The target is a DUF3718 domain-containing protein from Gammaproteobacteria.

Target sequence: MNIPKNRAARNLLLVAATCSLLMACNSSTQDEQLAWINDWDSFARYEQKMEMLNNCFKQANVRSMSEEMSAKQQRTFNSCELNSIVEIAEDEGIYLDAELLQANIIQL

Starting minibinder sequence: DPKEKARALAKEFLEGLRYYEKSAGPPLSYAPFKKYMIKLIKKAVPGVSEEEIEEIFNEVENE

Predicted complex (target, then binder):
């Protein structure tokens, strides 16, 4: 365990290790992404979707009315929906490209 | 049979929604969820129109 005493050499070592880990961790093929998106658009996850959609309705300040969302509410809801889906996929090890997701996902 | 598959999915969704209501309370708005589920069923069951799926939901809701 010979850690360099030189501060500059030690800092270079730490930066190199960090960059390598970040580059290695954040990649999914287009086929992997599409398979995940199609599974999300299926009924396999309906309870998880219901919970997510209710949370996004709360974030967009939609209060159980049958009225249409305003343009602002719709934008807030759509952003919450997409961000939540990306976060769930990342927790499962799938890194979604935003343009691919938006082109293929079924949104409310 | 596409219509029977769509009906099974609609029943499954409504059963899940009723279960969710018992544990978490009624959803904030049912109508947007119904529209969303119609889109999902249309993608899952080619050959059934949105109008047909909506009619199926209306029938299942009254069961």
């Amino acid at each position: 365990m010979n850690i360099p005493k030189n501060r500059a050499a030690r800092n270079l070592l730490l930066v190199a290790a960090t960059c390598s880990l970040l580059m290695a961790c954040n990649s999914s093929t287009q086929d992997e992404q599409l398979a995940w998106i199609n599974d999300w658009d299926s009924f396999a996850r309906y309870e998880q979707k219901m919970e997510m959609l209710n949370n996004c309705f709360k974030q967009a300040n939609v209060r159980s009315m049958s009225e249409e969302m305003s343009a602002k509410q719709q934008r807030t809801f759509n952003s919450c929906e997409l961000n939540s889906i990306v976060e769930i996929a990342e927790d499962e090890g799938i890194y979604l490209d935003a343009e691919l997701l938006q082109a293929n996902i079924i949104q409310l | 049979d596409p219509k029977e598959k769509a009906r099974a999915l609609a029943k499954e969704f409504l059963e899940g929604l009723r279960y969710y209501e018992k544990s978490a309370g009624p959803p904030l708005s049912y109508a947007p969820f119904k529209k969303y589920m119609i889109k999902l069923i249309k993608k899952a069951v080619p050959g059934v129109s949105e109008e047909e799926i909506e009619e199926i939901f209306n029938e299942v809701e009254n069961e």

All structures and binding outcomes here were computed from models of the complex, and none was measured.

## Step 1: positions 23 and 29

The binder's first mutations were S to K at position 23, in helix 1, and S to P at position 29, in the loop. S23 had no steady target contact, while S29 hydrogen-bonded to the backbone of target M65.

The predicted verdict was improved binding, so this design became the reference, the best so far and the base for further mutations. K23 formed a salt bridge with target E47, and P29 packed on target F57. Charge pairing and a stiffer loop could both have helped.

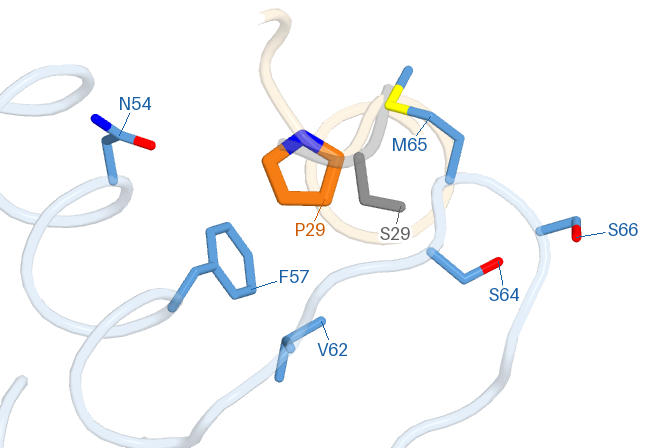
S to P at binder position 29 near target F57 and M65, with the old side chain gray, the new one orange and target residues blue. Dashes in these pictures mark polar contacts in a single prediction; a bond that most other predictions lack is treated as absent in the text.

## Step 2: positions 29, 30, 36 and 41

The mutations were P to L at position 29 and, in helix 2, Y to F at 30, Y to M at 36 and I to T at 41. On the target, P29 had touched F57, Y30 had touched M65 and I41 had touched F43. Y36 had lain against K49, L53 and I106 through L108.

Swapping these in gave a weaker predicted binder, and the reference stayed. No reliable pose emerged. Losing the broad Y36 ring was a plausible cause, though it was never tested alone.

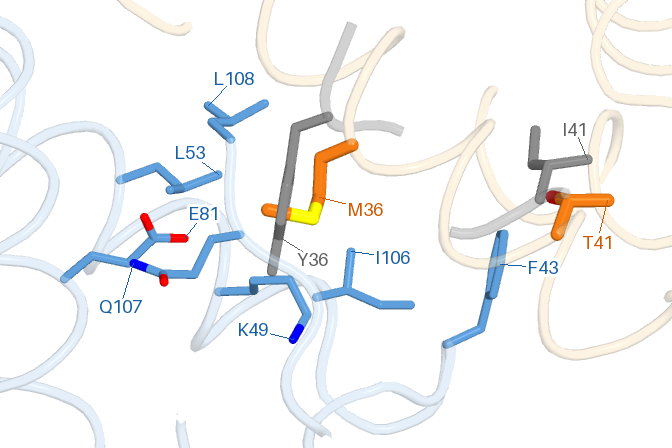
Y to M at binder position 36 and I to T at 41, near target F43, L53 and I106.

## Step 3: positions 17 and 29

The binder received L to F at position 17, in helix 1, and P to V at position 29. L17 had grazed target M50, and P29 had rested on target F57.

Against the reference, the variant was predicted to be worse and was dropped. Its placement was uncertain. As in step 2, removing the proline may have loosened the loop, but the accompanying mutation clouded that reading.

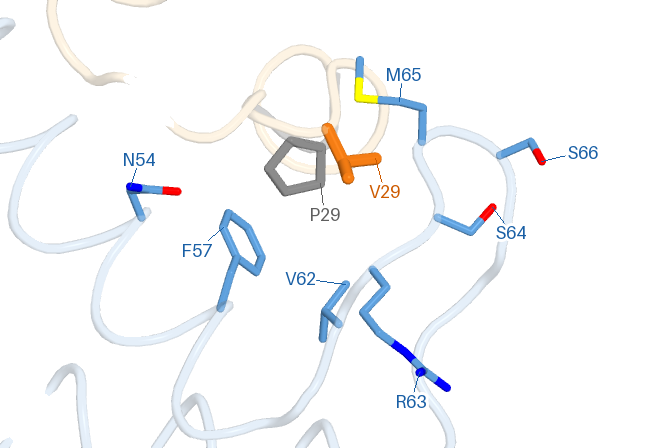
P to V at binder position 29, laid onto the earlier design's pose near target F57 and S64.

## Step 4: positions 33 and 40

Helix 2 took F to K at position 33 and L to E at position 40. F33 had packed on target M50, L53 and F57, and L40 on target D41 and I106.

For the modelled complex, this pair greatly reduced affinity and was discarded. The binder had no dependable pose. K33 probably put a charge against a hydrophobic patch, while E40 may have been repelled by target D41.

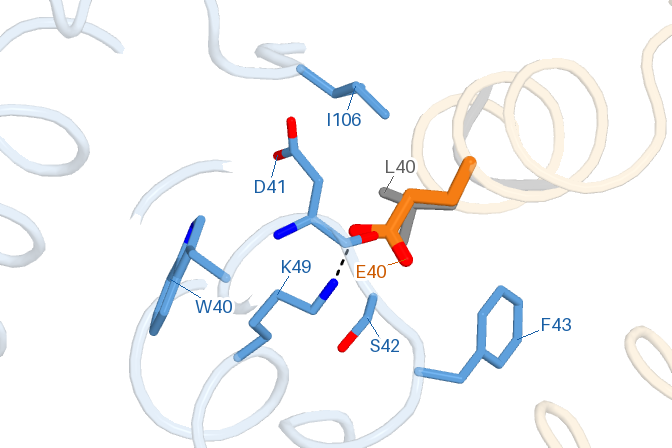
L to E at binder position 40, near target D41, F43 and I106.

## Step 5: position 32

The only mutation was P to V at position 32, early in helix 2, where the proline had touched target F57 and L108.

The variant was expected to lose affinity and was not kept. With no trustworthy pose, contacts could not explain why. Valine branches close to the backbone and may have suited this helical turn poorly.

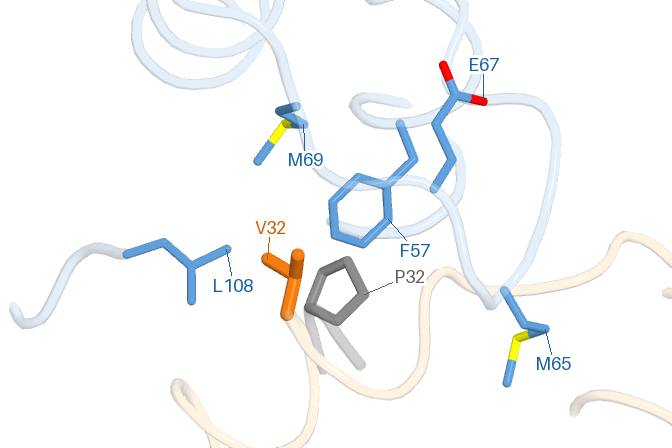
P to V at binder position 32, near target F57 and L108.

## Step 6: positions 17 and 43

This step combined L to Q at position 17 with K to F at position 43. L17 had only brushed target M50. Binder K43, in helix 2, had hydrogen-bonded to target N38, formed a salt bridge with D41 and packed on D41 and I106.

The computed verdict was worsened binding, so the reference stood. The model could not place the binder confidently. Phenylalanine can make neither of the lysine's polar interactions, a likely cost, although Q17 may have contributed.

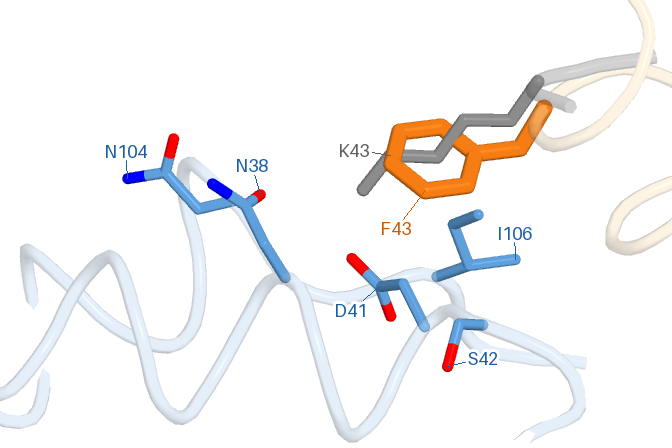
K to F at binder position 43, near target N38, D41 and I106.

## Step 7: position 40

The mutation was L to Q at position 40, where leucine had packed on target D41 and I106.

With glutamine swapped in, the binder was predicted to be stronger and became the reference. Q40 hydrogen-bonded to the backbone of target D41 and packed on target K49 and I106. Elsewhere, binder L17, P32 and Y36 gained packing on target M50, M69 and F77, respectively, while Y36 left K49. The site apparently suited a neutral side chain with a greasy stem and a polar tip. Unlike the glutamate of step 4, glutamine could also donate hydrogen bonds.

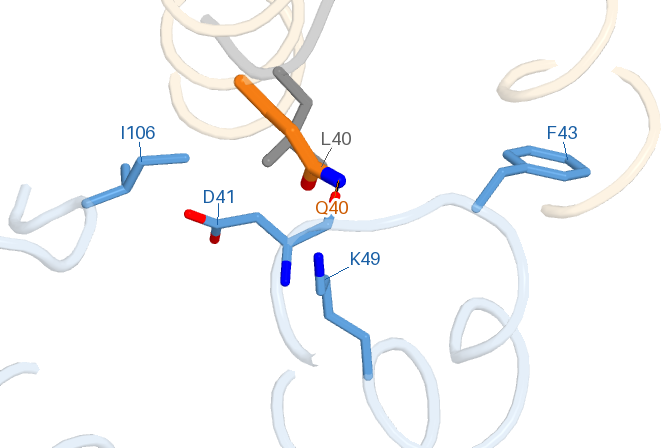
L to Q at binder position 40, near target D41, K49 and I106.

## Step 8: position 26

The binder's loop received P to E at position 26. The proline had made no lasting contact with the target.

Compared with the reference, the prediction was better, and the mutation was carried forward. E26 hydrogen-bonded to target N54 and formed a salt bridge with K58. Binder P27 also reached target S64, while binder L28 came off N54. The gain probably came from giving an idle position a charge complementary to the nearby lysine.

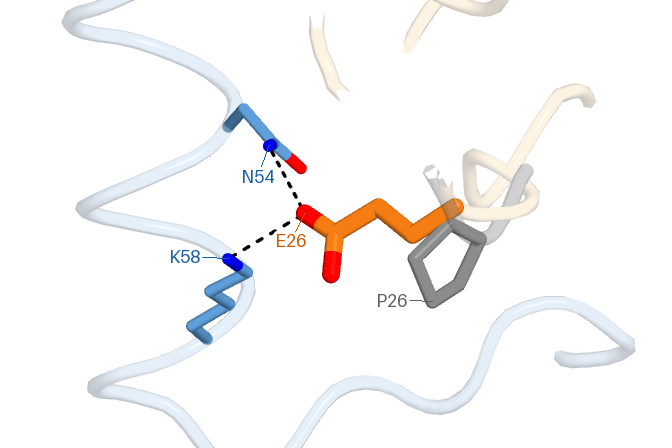
P to E at binder position 26, near target N54 and K58.

## Step 9: positions 13 and 27

The mutations were F to Q at position 13, in helix 1, and P to D at position 27, in the loop. F13 had packed on target F43 and Y46, with a backbone hydrogen bond to Y46. P27 had packed on target S64.

In the modelled complex, the pair enhanced affinity and joined the reference. Q13 preserved the phenylalanine's contacts, while D27 hardly reached S64. Binder Y36 lost its contacts with target F77 and E81, and Q40 lost its bond to the target D41 backbone. These contacts did not explain the gain.

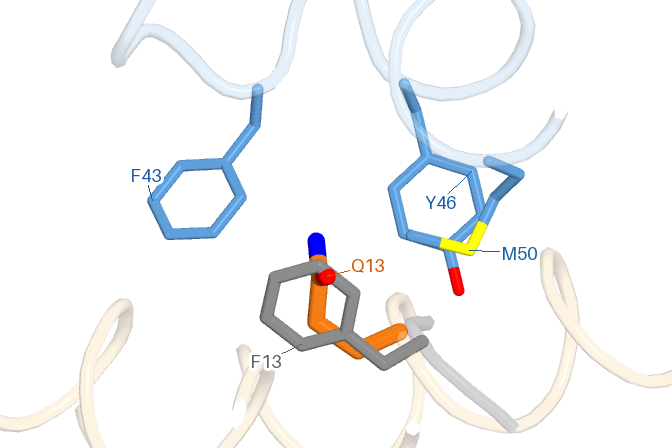
F to Q at binder position 13, near target F43 and Y46.

## Step 10: position 31

Next came A to K at position 31, in helix 2, where alanine had packed on target E67.

The variant was predicted to lose affinity and was set aside. Yet K31 kept the packing and added a salt bridge with E67, so the contacts offered no explanation. An exposed salt bridge often earns little, because both charges already interact well with water.

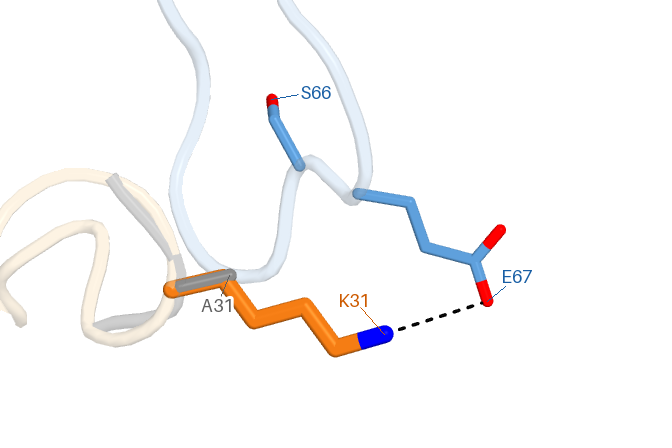
A to K at binder position 31, near target S66 and E67.

## Step 11: positions 13, 30, 37 and 40

The binder took Q to L at position 13, Y to L at 30, M to S at 37 and Q to V at 40. Q13 had contacted target F43 and Y46, while Y30 and M37 had grazed target S64 and Y46, respectively. Q40 had packed on target F43 and I106 and hydrogen-bonded to K49.

The predicted verdict was much worsened binding, and nothing was retained. No credible pose was found. Valine lacked glutamine's reach and polar tip, and the other substitutions may have disturbed packing between the binder's helices.

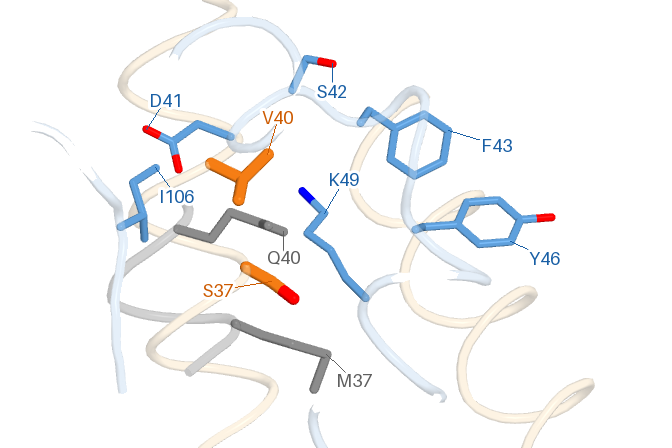
Q to V at binder position 40 and M to S at 37, near target F43, Y46, K49 and I106.

## Step 12: position 16

The mutation was G to K at position 16, in helix 1, where glycine had scarcely touched target Y46.

Swapping in lysine left predicted binding about level with the reference, which was unchanged. K16 packed on Y46, and binder Q40 regained its bond to the target D41 backbone. However, binder Y20 and K35 lost packing on target N54 and L108, respectively. The gains and losses may have cancelled.

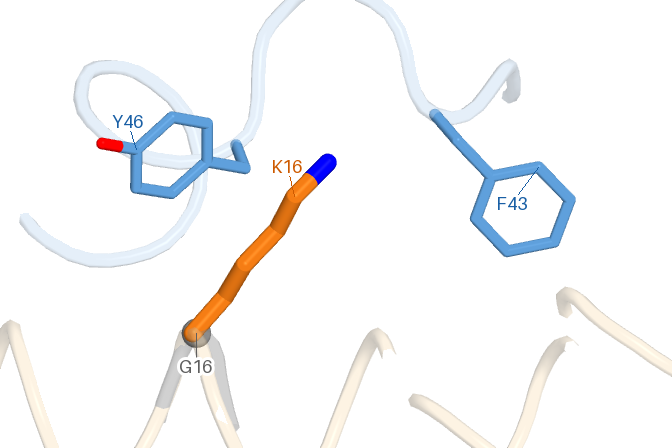
G to K at binder position 16, near target F43 and Y46.

## Step 13: position 33

This step made F to I at position 33. The ring had packed on target M50, L53, N54 and F57.

The variant and the reference were computed to be roughly equivalent, so it was not adopted. I33 kept only F57, while binder L28 picked up target N54. Taken with step 4, this suggested that hydrophobic character mattered more here than an aromatic ring.

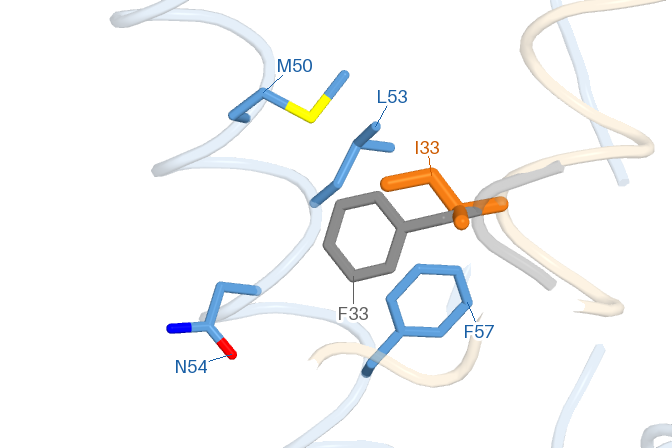
F to I at binder position 33, near target M50, L53, N54 and F57.

## Step 14: positions 23 and 39

The mutations were K to R at position 23 and K to E at position 39, in helix 2. K23 had paired with target E47, and K39 had packed on target I106 and L108.

For the predicted complex, the pair reduced affinity and was dropped. R23 preserved the salt bridge, but E39 kept only I106. Binder P29 and Q40 also lost target S64 and F43, respectively. The charge reversal was the likelier cause, since it put an acid near the target's C-terminal carboxylate, but it was not isolated.

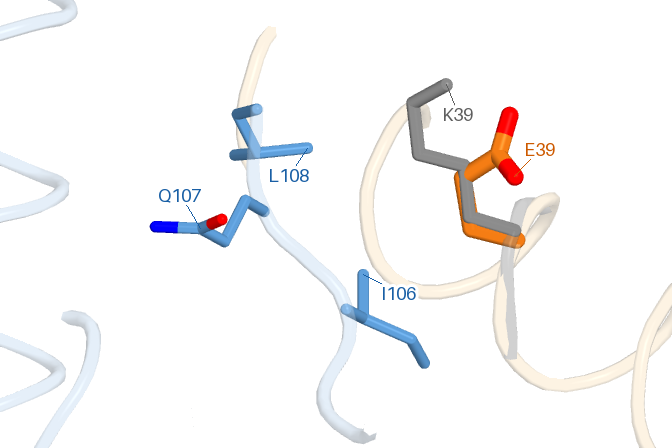
K to E at binder position 39, near target I106, Q107 and L108.

## Step 15: positions 17, 30, 37 and 40

The binder received L to F at position 17, Y to F at 30, M to S at 37 and Q to I at 40. L17 had made a backbone hydrogen bond to target Y46. Y30 and M37 had lightly touched target S64 and Y46, respectively, and Q40 had contacted target F43, K49 and I106.

The variant was expected to lose a great deal of affinity and was discarded. F17 added packing on target M50, F30 reached M65, and I40 packed on D41, F43 and I106. However, S37 made no steady contact, I40 could not hydrogen-bond to K49, and binder F33 lost target L53, N54 and F57. Like step 11, this combined S37 with removal of Q40, making both suspects.

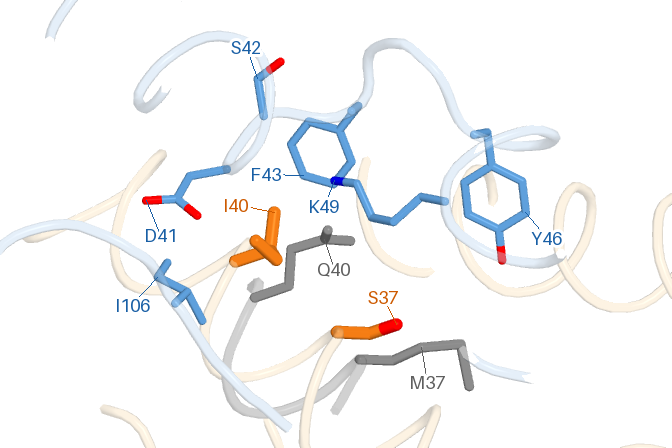
Q to I at binder position 40 and M to S at 37, near target D41, F43, Y46 and I106.

## Step 16: positions 16, 17, 32 and 33

The mutations were G to K at position 16, L to F at 17, P to L at 32 and F to I at 33. G16 had grazed target Y46, and L17 had made a backbone hydrogen bond to it. P32 had packed on target F57, and F33 on target M50, L53, N54 and F57.

The computed verdict was improved binding, and all four entered the reference. K16 packed on Y46, F17 kept the backbone bond, and I33 packed on M50 and F57. L32 spanned target F57, E67 and E68, and binder K35 gained a hydrogen bond to the E67 backbone.

K16 and I33 had each been neutral alone, and F17 had appeared in weaker variants. Leucine, longer and more comfortable in a helix than the valine of step 5, was therefore a plausible contributor, though the gain belonged to the combination.

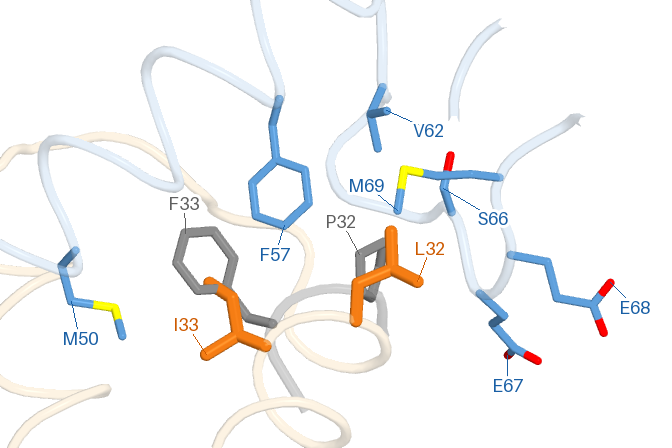
P to L at binder position 32 and F to I at 33, near target M50, F57, E67 and E68.

## Step 17: position 31

The mutation was A to R at position 31, where alanine still rested on target E67.

With arginine swapped in, predicted binding was much like that of the reference, which stayed. R31 packed on E67 without forming a salt bridge, and binder Q40 lost its packing on target I106. The longer side chain seemed to add nothing useful.

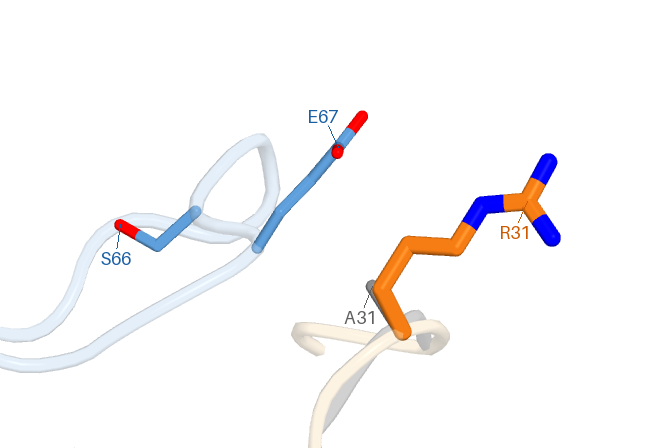
A to R at binder position 31, near target S66 and E67.

## Step 18: position 31

A to K at position 31 was tried on the current reference, again replacing an alanine that touched target E67.

The prediction came out about equivalent, and alanine was retained. K31 packed on E67 with no salt bridge, while binder Y20 lost its packing on target E47. The difference from step 10 suggested that the surrounding sequence mattered, but a positive charge here helped in neither setting.

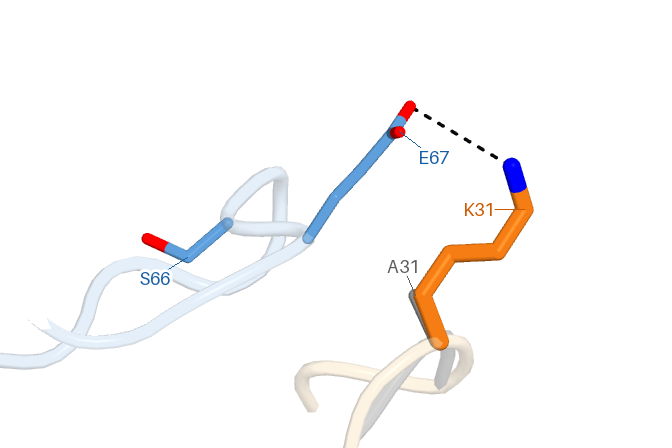
A to K at binder position 31, near target S66 and E67.

## Step 19: positions 20 and 35

The mutations were Y to F at position 20, in helix 1, and K to E at position 35, in helix 2. Y20 had packed on target E47 and M50, and K35 had hydrogen-bonded to the backbone of target E67.

In the modelled complex, the pair was roughly affinity-neutral and was not kept. F20 packed on target M50 and E51, E35 only skimmed E67 and L108, and binder Q13 gained packing on target Y46. Neither the tyrosine hydroxyl nor the lysine's hydrogen bond appeared essential, although opposing effects could have cancelled.

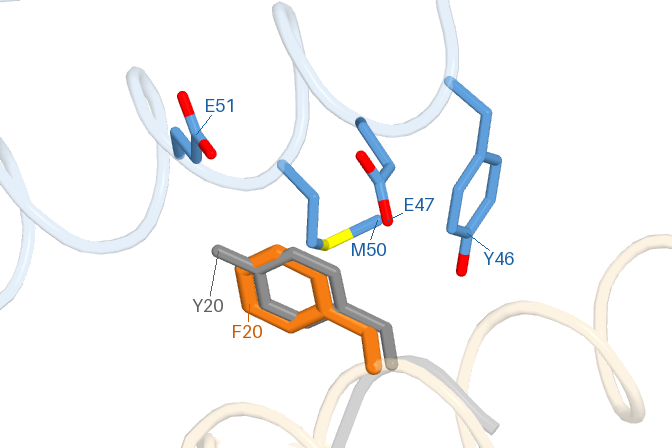
Y to F at binder position 20, near target E47, M50 and E51.

## What the target wants from a binder

The best design came from step 16 and carried the mutations of steps 1, 7, 8, 9 and 16. It was predicted to bind far better than the start, with a confidently modelled interface.

Final sequence: DPKEKARALAKEQLEKFRYYEKKAGEDLPYALIKKYMIKQIKKAVPGVSEEEIEEIFNEVENE

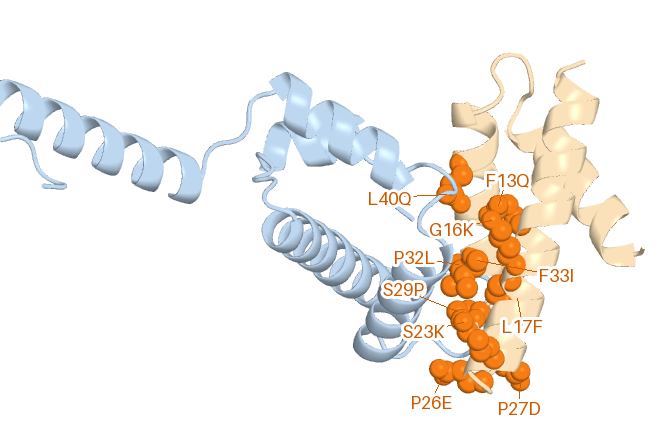
The final complex, with the target pale blue, the binder pale orange and side chains that differ from the start shown as orange spheres.

The predictions favored nonpolar cover for target M50 and F57, supplied by binder P29, L32, I33 and the ring at position 20. Binder Y36 lay across target K49, L53, I106 and L108, while binder L9, Q13, I41 and A44 gathered around target F43. Binder K16 and F17 met target Y46.

Around this packing, the models favored well-placed polar groups: binder K23 against target E47, E26 against N54 and K58, and K43 against N38 and D41. Binder K39 lay along target I106 and Q107. At position 40 they preferred neutral glutamine, which packed on target F43 and I106 while hydrogen-bonding to the backbone of D41 and S42. Glutamine at 40 and glutamate at 26 had the clearest support, since each improved the prediction alone.

The predictions argued against valine at binder position 32 and gave no reason to put a positive charge at 31. Less certainly, because the mutations came in groups, they disfavored a charge at 33, an acid at 39 or 40, valine or isoleucine at 40, serine at 37, and replacing P29, Y36 or K43.